Biochemist: How does this nanobody sit on its target, a DUF7572 domain-containing protein from unclassified Caudoviricetes?

Target: MTIDIAPQARTKIATLVKRDLDGFRGEAHLYHVTDGVHEGYVVVSGVVAFDTGPETYIFPADEHGNVVSWGELAGSFKGDIDHERALRDAGFTISLGELRAA

Starting design: QVKLEESGGGSVQAGGSLRLSCAASGHTEIRLFMGWFRQVPGKEREGVARISRIGGRTWYADSVRDRFTISQDNAKNTVYLQMNSLKLEDTAIYYCTLFILVYTGIYEFEYVWGQGTQVTVSS

Folding the sequences together gives this model.
Amino acid sequence: MTIDIAPQARTKIATLVKRDLDGFRGEAHLYHVTDGVHEGYVVVSGVVAFDTGPETYIFPADEHGNVVSWGELAGSFKGDIDHERALRDAGFTISLGELRAA
Amino acid sequence: QVKLEESGGGSVQAGGSLRLSCAASGHTEIRLFMGWFRQVPGKEREGVARISRIGGRTWYADSVRDRFTISQDNAKNTVYLQMNSLKLEDTAIYYCTLFILVYTGIYEFEYVWGQGTQVTVSS
């Protein structure tokens, strides 16, 4: 895996920490996020909403997946549950990280 | 406990306009969007319009697109539905909705519903 991070342009990077958080109903995943200066966590959660159907939301979180404030990072009205697309639409580059050491 | 208070319904002749308002009171929930459904007696409730709290993204049912406008005042926790060029088929009970994320030991998505306000369009 190689995700290019340009030091001069602050690239926002999201790295998967955990899939399918037990603390959420539905498909929620925890990501570590950074722009090289700031870092934190977000939960990305899929839901079937209203007449628009499936959507994906991004919530600021702590390292355990607890939502820590109302999201400055709103989900999308795209009609799909797609965690990585939601992050890319929010301006993140997805890092594969260390999903498995072996 | 969150509560929704609707106002602005009533009777109007076809081609006329009405403006609905809905204020949310209460706290400790994460509000995702507010919006409106409508229901004609004997039929299923249908979505009309919604607006997300963050970013102000809107959605409209095809039957009302270009005639209805949803807007919000986040400082007042209030959503508005401007209904122009009203048609007989717009006659219904209009329900304000709030879509929230709640924590009850697990994070869940939930709709909160208002009591409904009648809109009657006559020829």

Structural biologist: Structures and binding outcomes here are all computed, not measured. The binder's CDR3 covers the target's G23–R25 loop and, with CDR1, a hydrophobic strand surface around Y57 and F59. In CDR2, R50 forms a salt bridge to target E55. Each candidate alters the template, meaning the best binder so far.

Biochemist: Should R31F+R50W+Y107Q be avoided?

Structural biologist: Yes, predicted binding drops sharply, with no reliable pose. Binder R31 has no steady contact, but R50 forms that bridge, which tryptophan cannot. Y107 in CDR3 rests against target F24 and V67 and hydrogen-bonds to V67's backbone. Losing either the charge or this ring could be responsible.

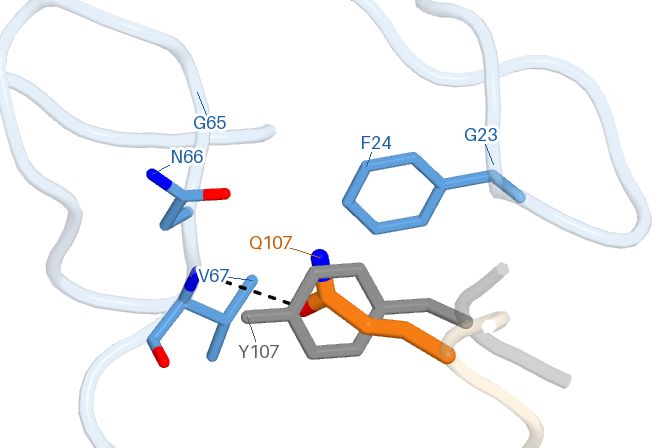
Y107Q near target G23, F24 and V67, with the old side chain gray, the new orange and target residues blue. Each close-up shows one of several predicted models, with close polar atoms joined by dashes; a bond that most other predictions lack is treated as absent in the text.

Biochemist: Does I30S+Y111I lose or gain affinity?

Structural biologist: It loses much of its predicted affinity, and its placement is uncertain. In the template, I30 in CDR1 touches target V67 and W70, while Y111 in CDR3 lies against target F50 and hydrogen-bonds to its backbone. Smaller replacements probably cover these hydrophobic loop residues less well.

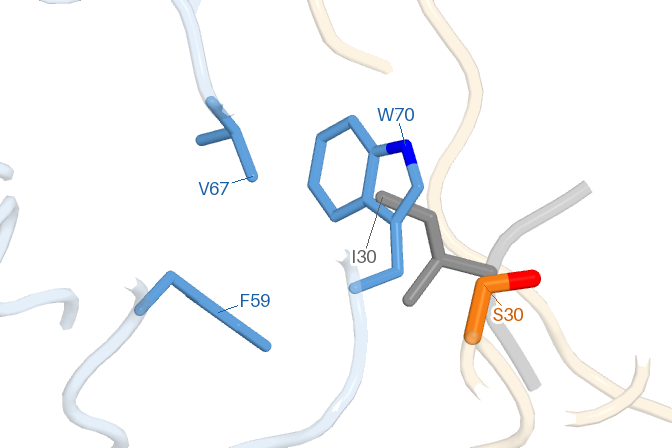
I30S beside target F59, V67 and W70.

Biochemist: Would F109L disrupt binding?

Structural biologist: Yes, modelled binding weakens. This CDR3 ring spans target strand residues S45, V47, Y57 and F59. Leucine yields no dependable pose, suggesting that this surface needs a broad ring as well as hydrophobicity.

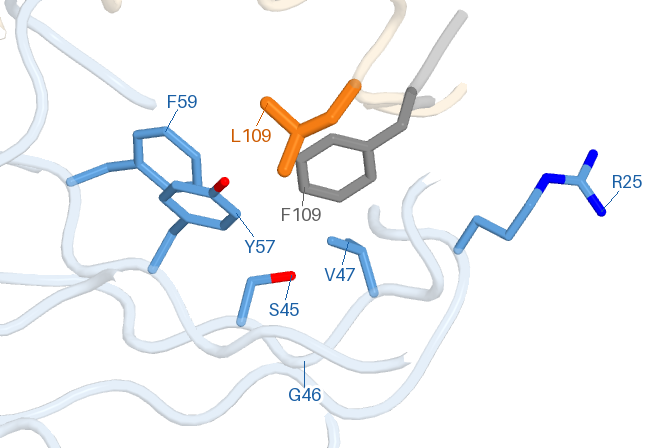
F109L among target S45, V47, Y57 and F59.

Biochemist: What does R53A+I54G+I100G do to binding strength?

Structural biologist: Predicted strength falls steeply, leaving the pose unresolved. In CDR2, I54 meets target G71 and E72, and R53 grazes target W70. Binder I100 has no steady partner. The glycines may both remove packing and loosen the loops.

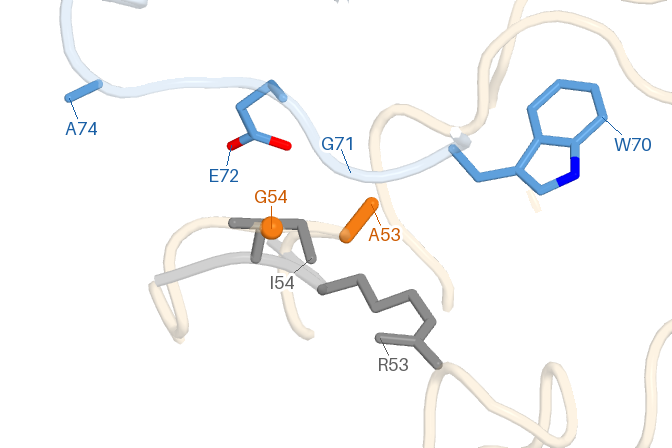
I54G and R53A near target W70, G71 and E72.

Biochemist: Should I avoid R31Y+I106K?

Structural biologist: Yes, binding is expected to drop, with no clear placement. I106 in CDR3 lies along target G23, F24 and R25, so lysine might be repelled by that arginine. R31Y could also contribute.

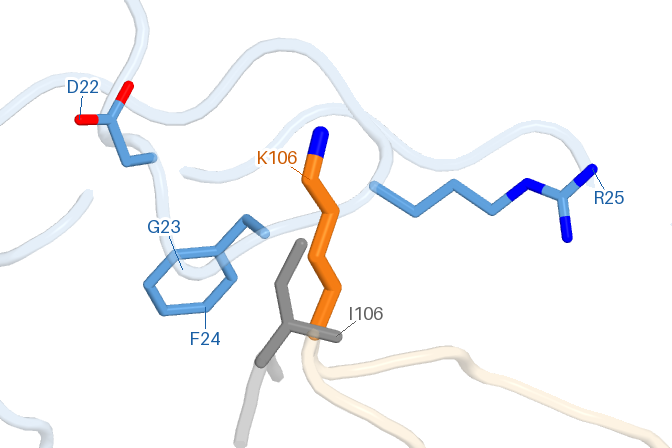
I106K beside target G23, F24 and R25.

Biochemist: Is affinity gained or lost with I30P+S52Y+I54H?

Structural biologist: Much is lost in the prediction, and the binder finds no settled position. The changes replace the isoleucines facing target V67 and W70 and target G71 and E72. Proline may also distort CDR1, while tyrosine adds bulk in CDR2, where S52 has no steady contact.

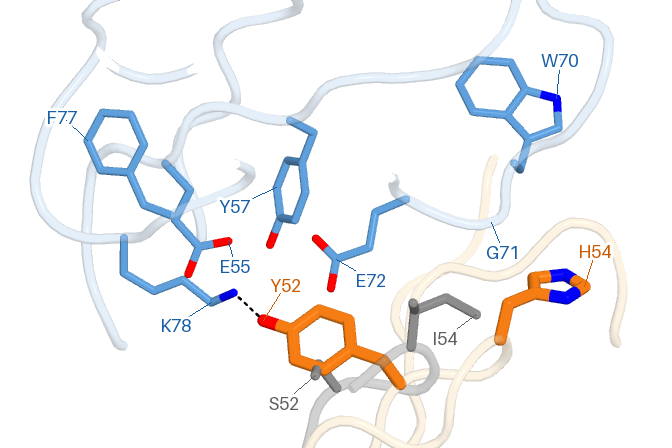
I54H and S52Y near target E55, G71, E72 and K78.

Biochemist: Would I30V+I106M disrupt binding?

Structural biologist: Yes, computed binding is weaker. Both changes stay hydrophobic but reshape side chains facing target V67 and W70 and the G23–R25 loop. Without a trustworthy pose, the cause stays open.

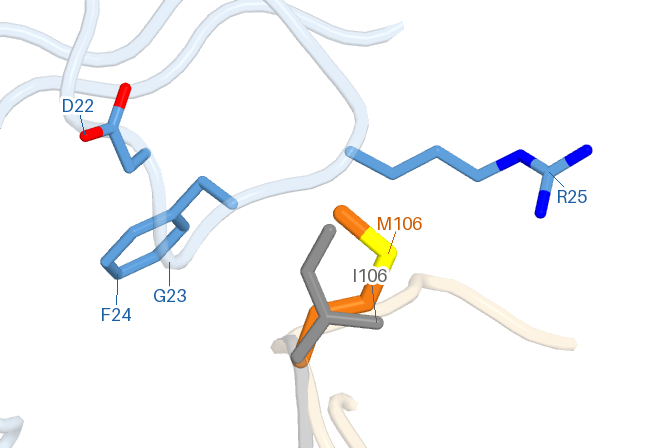
I106M beside target G23, F24 and R25.

Biochemist: How does L32F affect binding strength?

Structural biologist: Predicted strength decreases greatly, and no convincing pose emerges. L32 in CDR1 nestles against target Y57 and F59, where a larger, rigid ring probably lacks room.

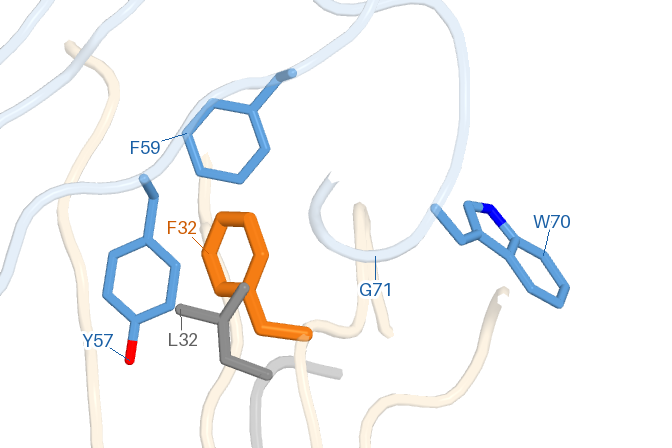
L32F beside target Y57, F59 and W70.

Biochemist: Should R31Y+R57S+E108G be avoided?

Structural biologist: Yes, modelled binding drops heavily, and the pose is doubtful. E108 in CDR3 leans on target R25 and forms a salt bridge with it, whereas R57 in CDR2 only brushes target G75–F77. Losing the bridge is a plausible cause, though the three changes cannot be separated.

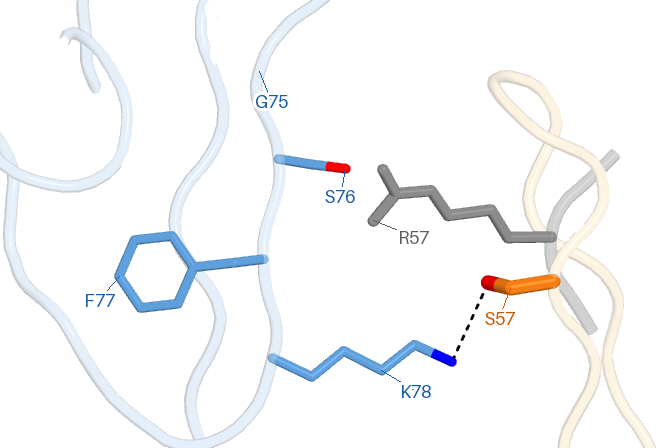
R57S near target G75, S76 and F77.

Biochemist: Does L32F+R50E+F109D gain or lose affinity?

Structural biologist: It loses a great deal of predicted affinity, with no credible placement. L32F is already unfavorable alone. R50E puts a negative charge opposite target E55, and F109D puts another on the hydrophobic strand surface, both probably adding to the cost.

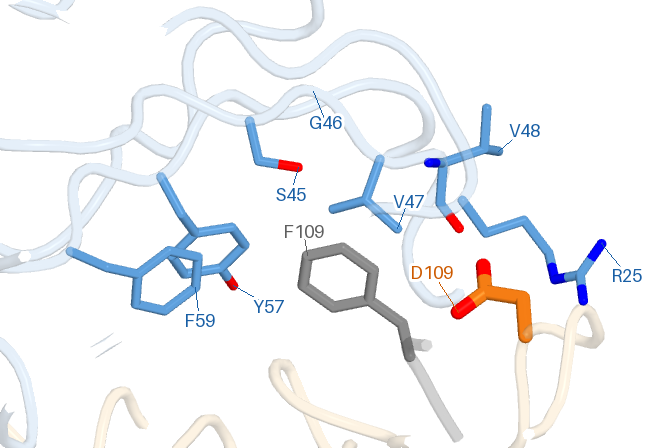
F109D, laid onto the template's pose, among target S45, V47, Y57 and F59.

Biochemist: Would S52D disrupt binding?

Structural biologist: No, it enhances predicted binding, and this candidate becomes the template. Neither serine nor aspartate makes a steady target contact here, so the contacts don't explain the gain. Attraction to nearby target K78 is one possibility.

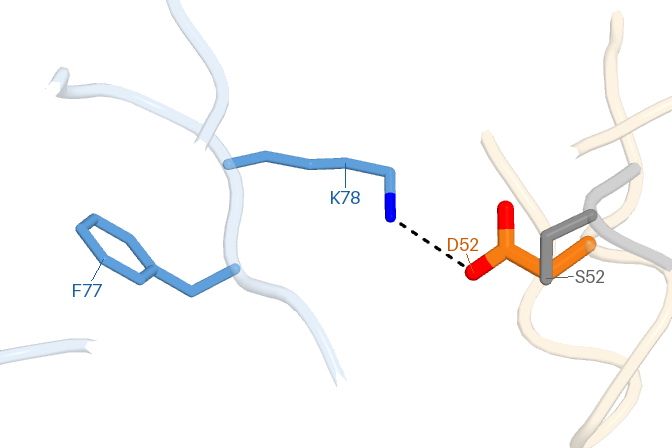
S52D near target F77 and K78.

Biochemist: What is the impact of I30N on binding strength?

Structural biologist: Computed strength decreases. In this template, I30 reaches target F59, V67 and W70, while asparagine keeps only W70. Binder L101 picks up target W70, and Y111 gains a hydrogen bond to target D51, but these apparently don't replace the lost hydrophobic cover.

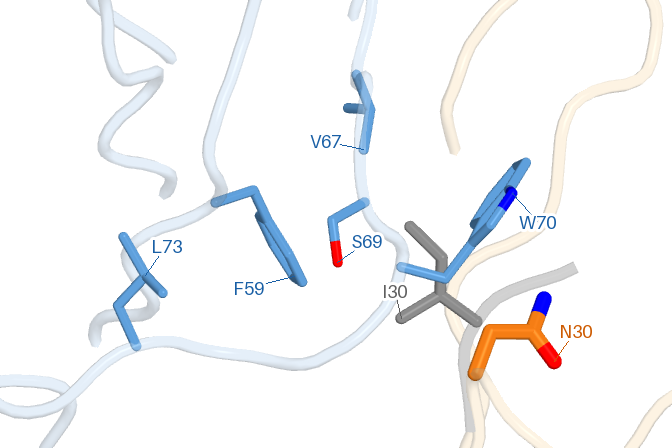
I30N beside target F59, V67 and W70.

Biochemist: Should F33S+L101F be avoided?

Structural biologist: No, it greatly boosts predicted binding, and both changes enter the template. In CDR3, F101 keeps leucine's contacts with target F24 and F59 and adds V67, which binder I30 gives up. In CDR1, F33 only skims target Y57, and serine has no steady contact. Elsewhere, binder Y107 leaves target N66, while target D51 gains a salt bridge from binder R50, packing from W59 and a hydrogen bond from Y111. The new ring may fill the hydrophobic patch better, or serine may let its neighbors settle.

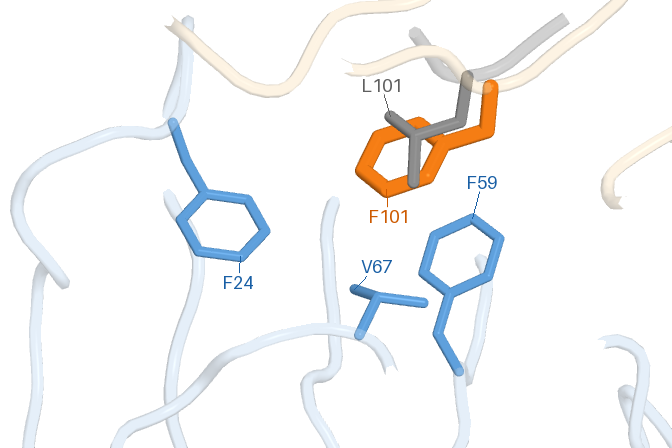
L101F beside target F24, F59 and V67.

Biochemist: Does I30N+R31I+I106L lose or gain affinity?

Structural biologist: It gains predicted affinity and becomes the template. Binder I30 now touches only target W70, a contact asparagine preserves, so I30N may cost less with F101 covering target V67. Binder position 31 has no steady contact either way, and L106 keeps target G23 but leaves F24 and R25. Binder F99 gains target A49, and Y107 regains target N66. No single change can be credited.

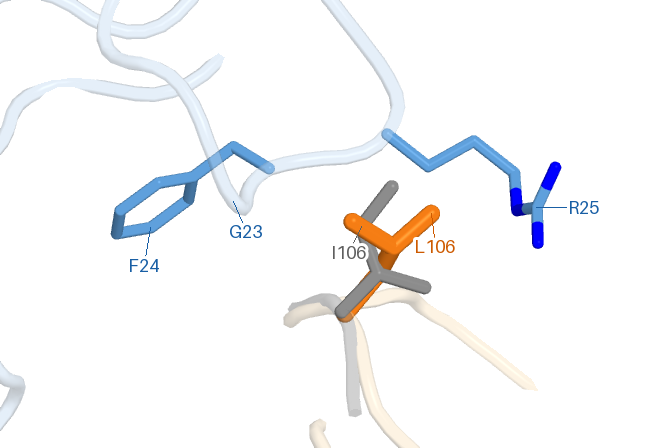
I106L beside target G23, F24 and R25.

Biochemist: Would R50Y+L106T disrupt binding?

Structural biologist: Yes, modelled binding suffers badly. Binder R50 forms salt bridges with target D51 and E55 and hydrogen-bonds to T52, whereas tyrosine merely rests on D51. Binder F99 also loses target V47 and A49. T106 touches more of the target's G23–R25 loop than leucine does, so the missing arginine seems the likelier cause.

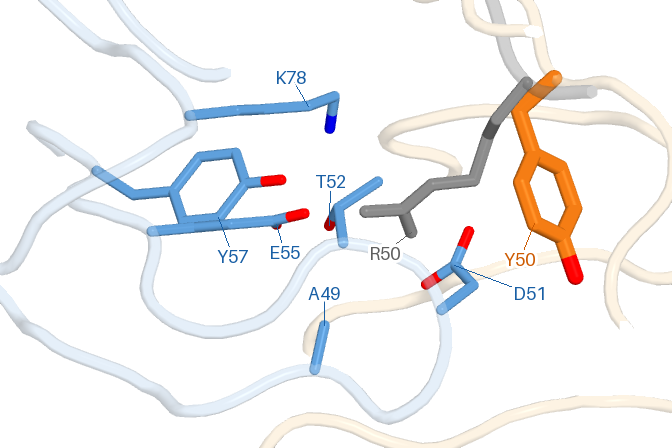
R50Y near target D51, T52 and E55.

Biochemist: What does R50Y alone do to binding strength?

Structural biologist: Predicted strength decreases sharply. Tyrosine holds no steady contact, binder W59 loses target D51, and F99 loses target V47. This change is enough to do the damage, probably because the acidic patch needs a positive partner.

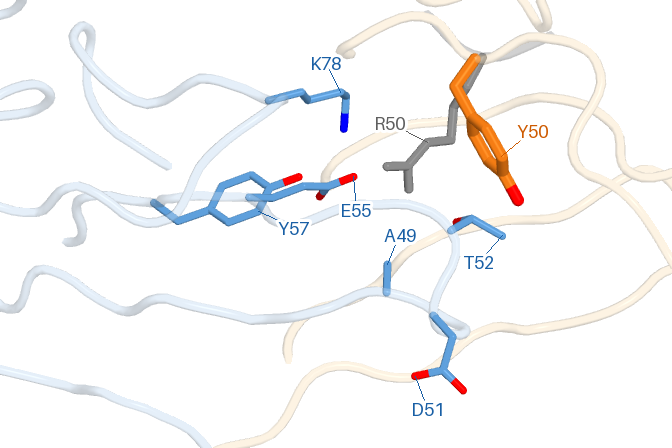
R50Y among target D51, T52, E55 and K78.

Biochemist: Which design is best overall?

Structural biologist: The one carrying I30N+R31I+F33S+S52D+L101F+I106L. It is predicted to bind far better than the start, with a confidently modelled interface.

Final design: QVKLEESGGGSVQAGGSLRLSCAASGHTENILSMGWFRQVPGKEREGVARIDRIGGRTWYADSVRDRFTISQDNAKNTVYLQMNSLKLEDTAIYYCTLFIFVYTGLYEFEYVWGQGTQVTVSS

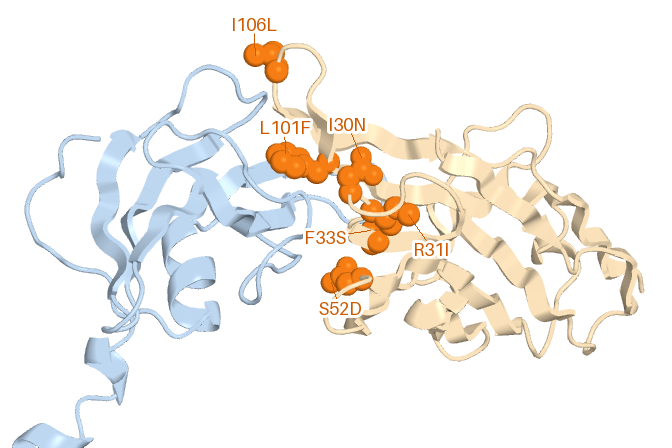
The whole final complex, with the target pale blue, the binder pale orange and side chains that differ from the start as orange spheres.

Biochemist: So what does this target want from a binder?

Structural biologist: The predictions favor aromatic CDR3 side chains over its hydrophobic surface. Binder F109 covers target V47, Y57 and F59, with F99 alongside. Binder F101 and Y107 cover target F24, V67 and W70, and Y111 covers target F50. Y107 also pairs its backbone with the target's at G23 and R25. At binder position 32, leucine is favored over a larger ring.

They also favor complementary charges around that core: binder R50 against target D51 and E55, E108 against target R25, and D52, which in the final model bridges to target K78 despite lying near target E72. Binder positions 30 and 106 seem to depend on context, with asparagine at 30 accepted only alongside other changes, once F101 covers target V67.

The predictions most clearly discourage removing the positive charge at binder position 50, shrinking F109 and enlarging L32. Replacing binder I54, Y107, E108 or Y111 also looks risky, though that evidence comes only from combined changes.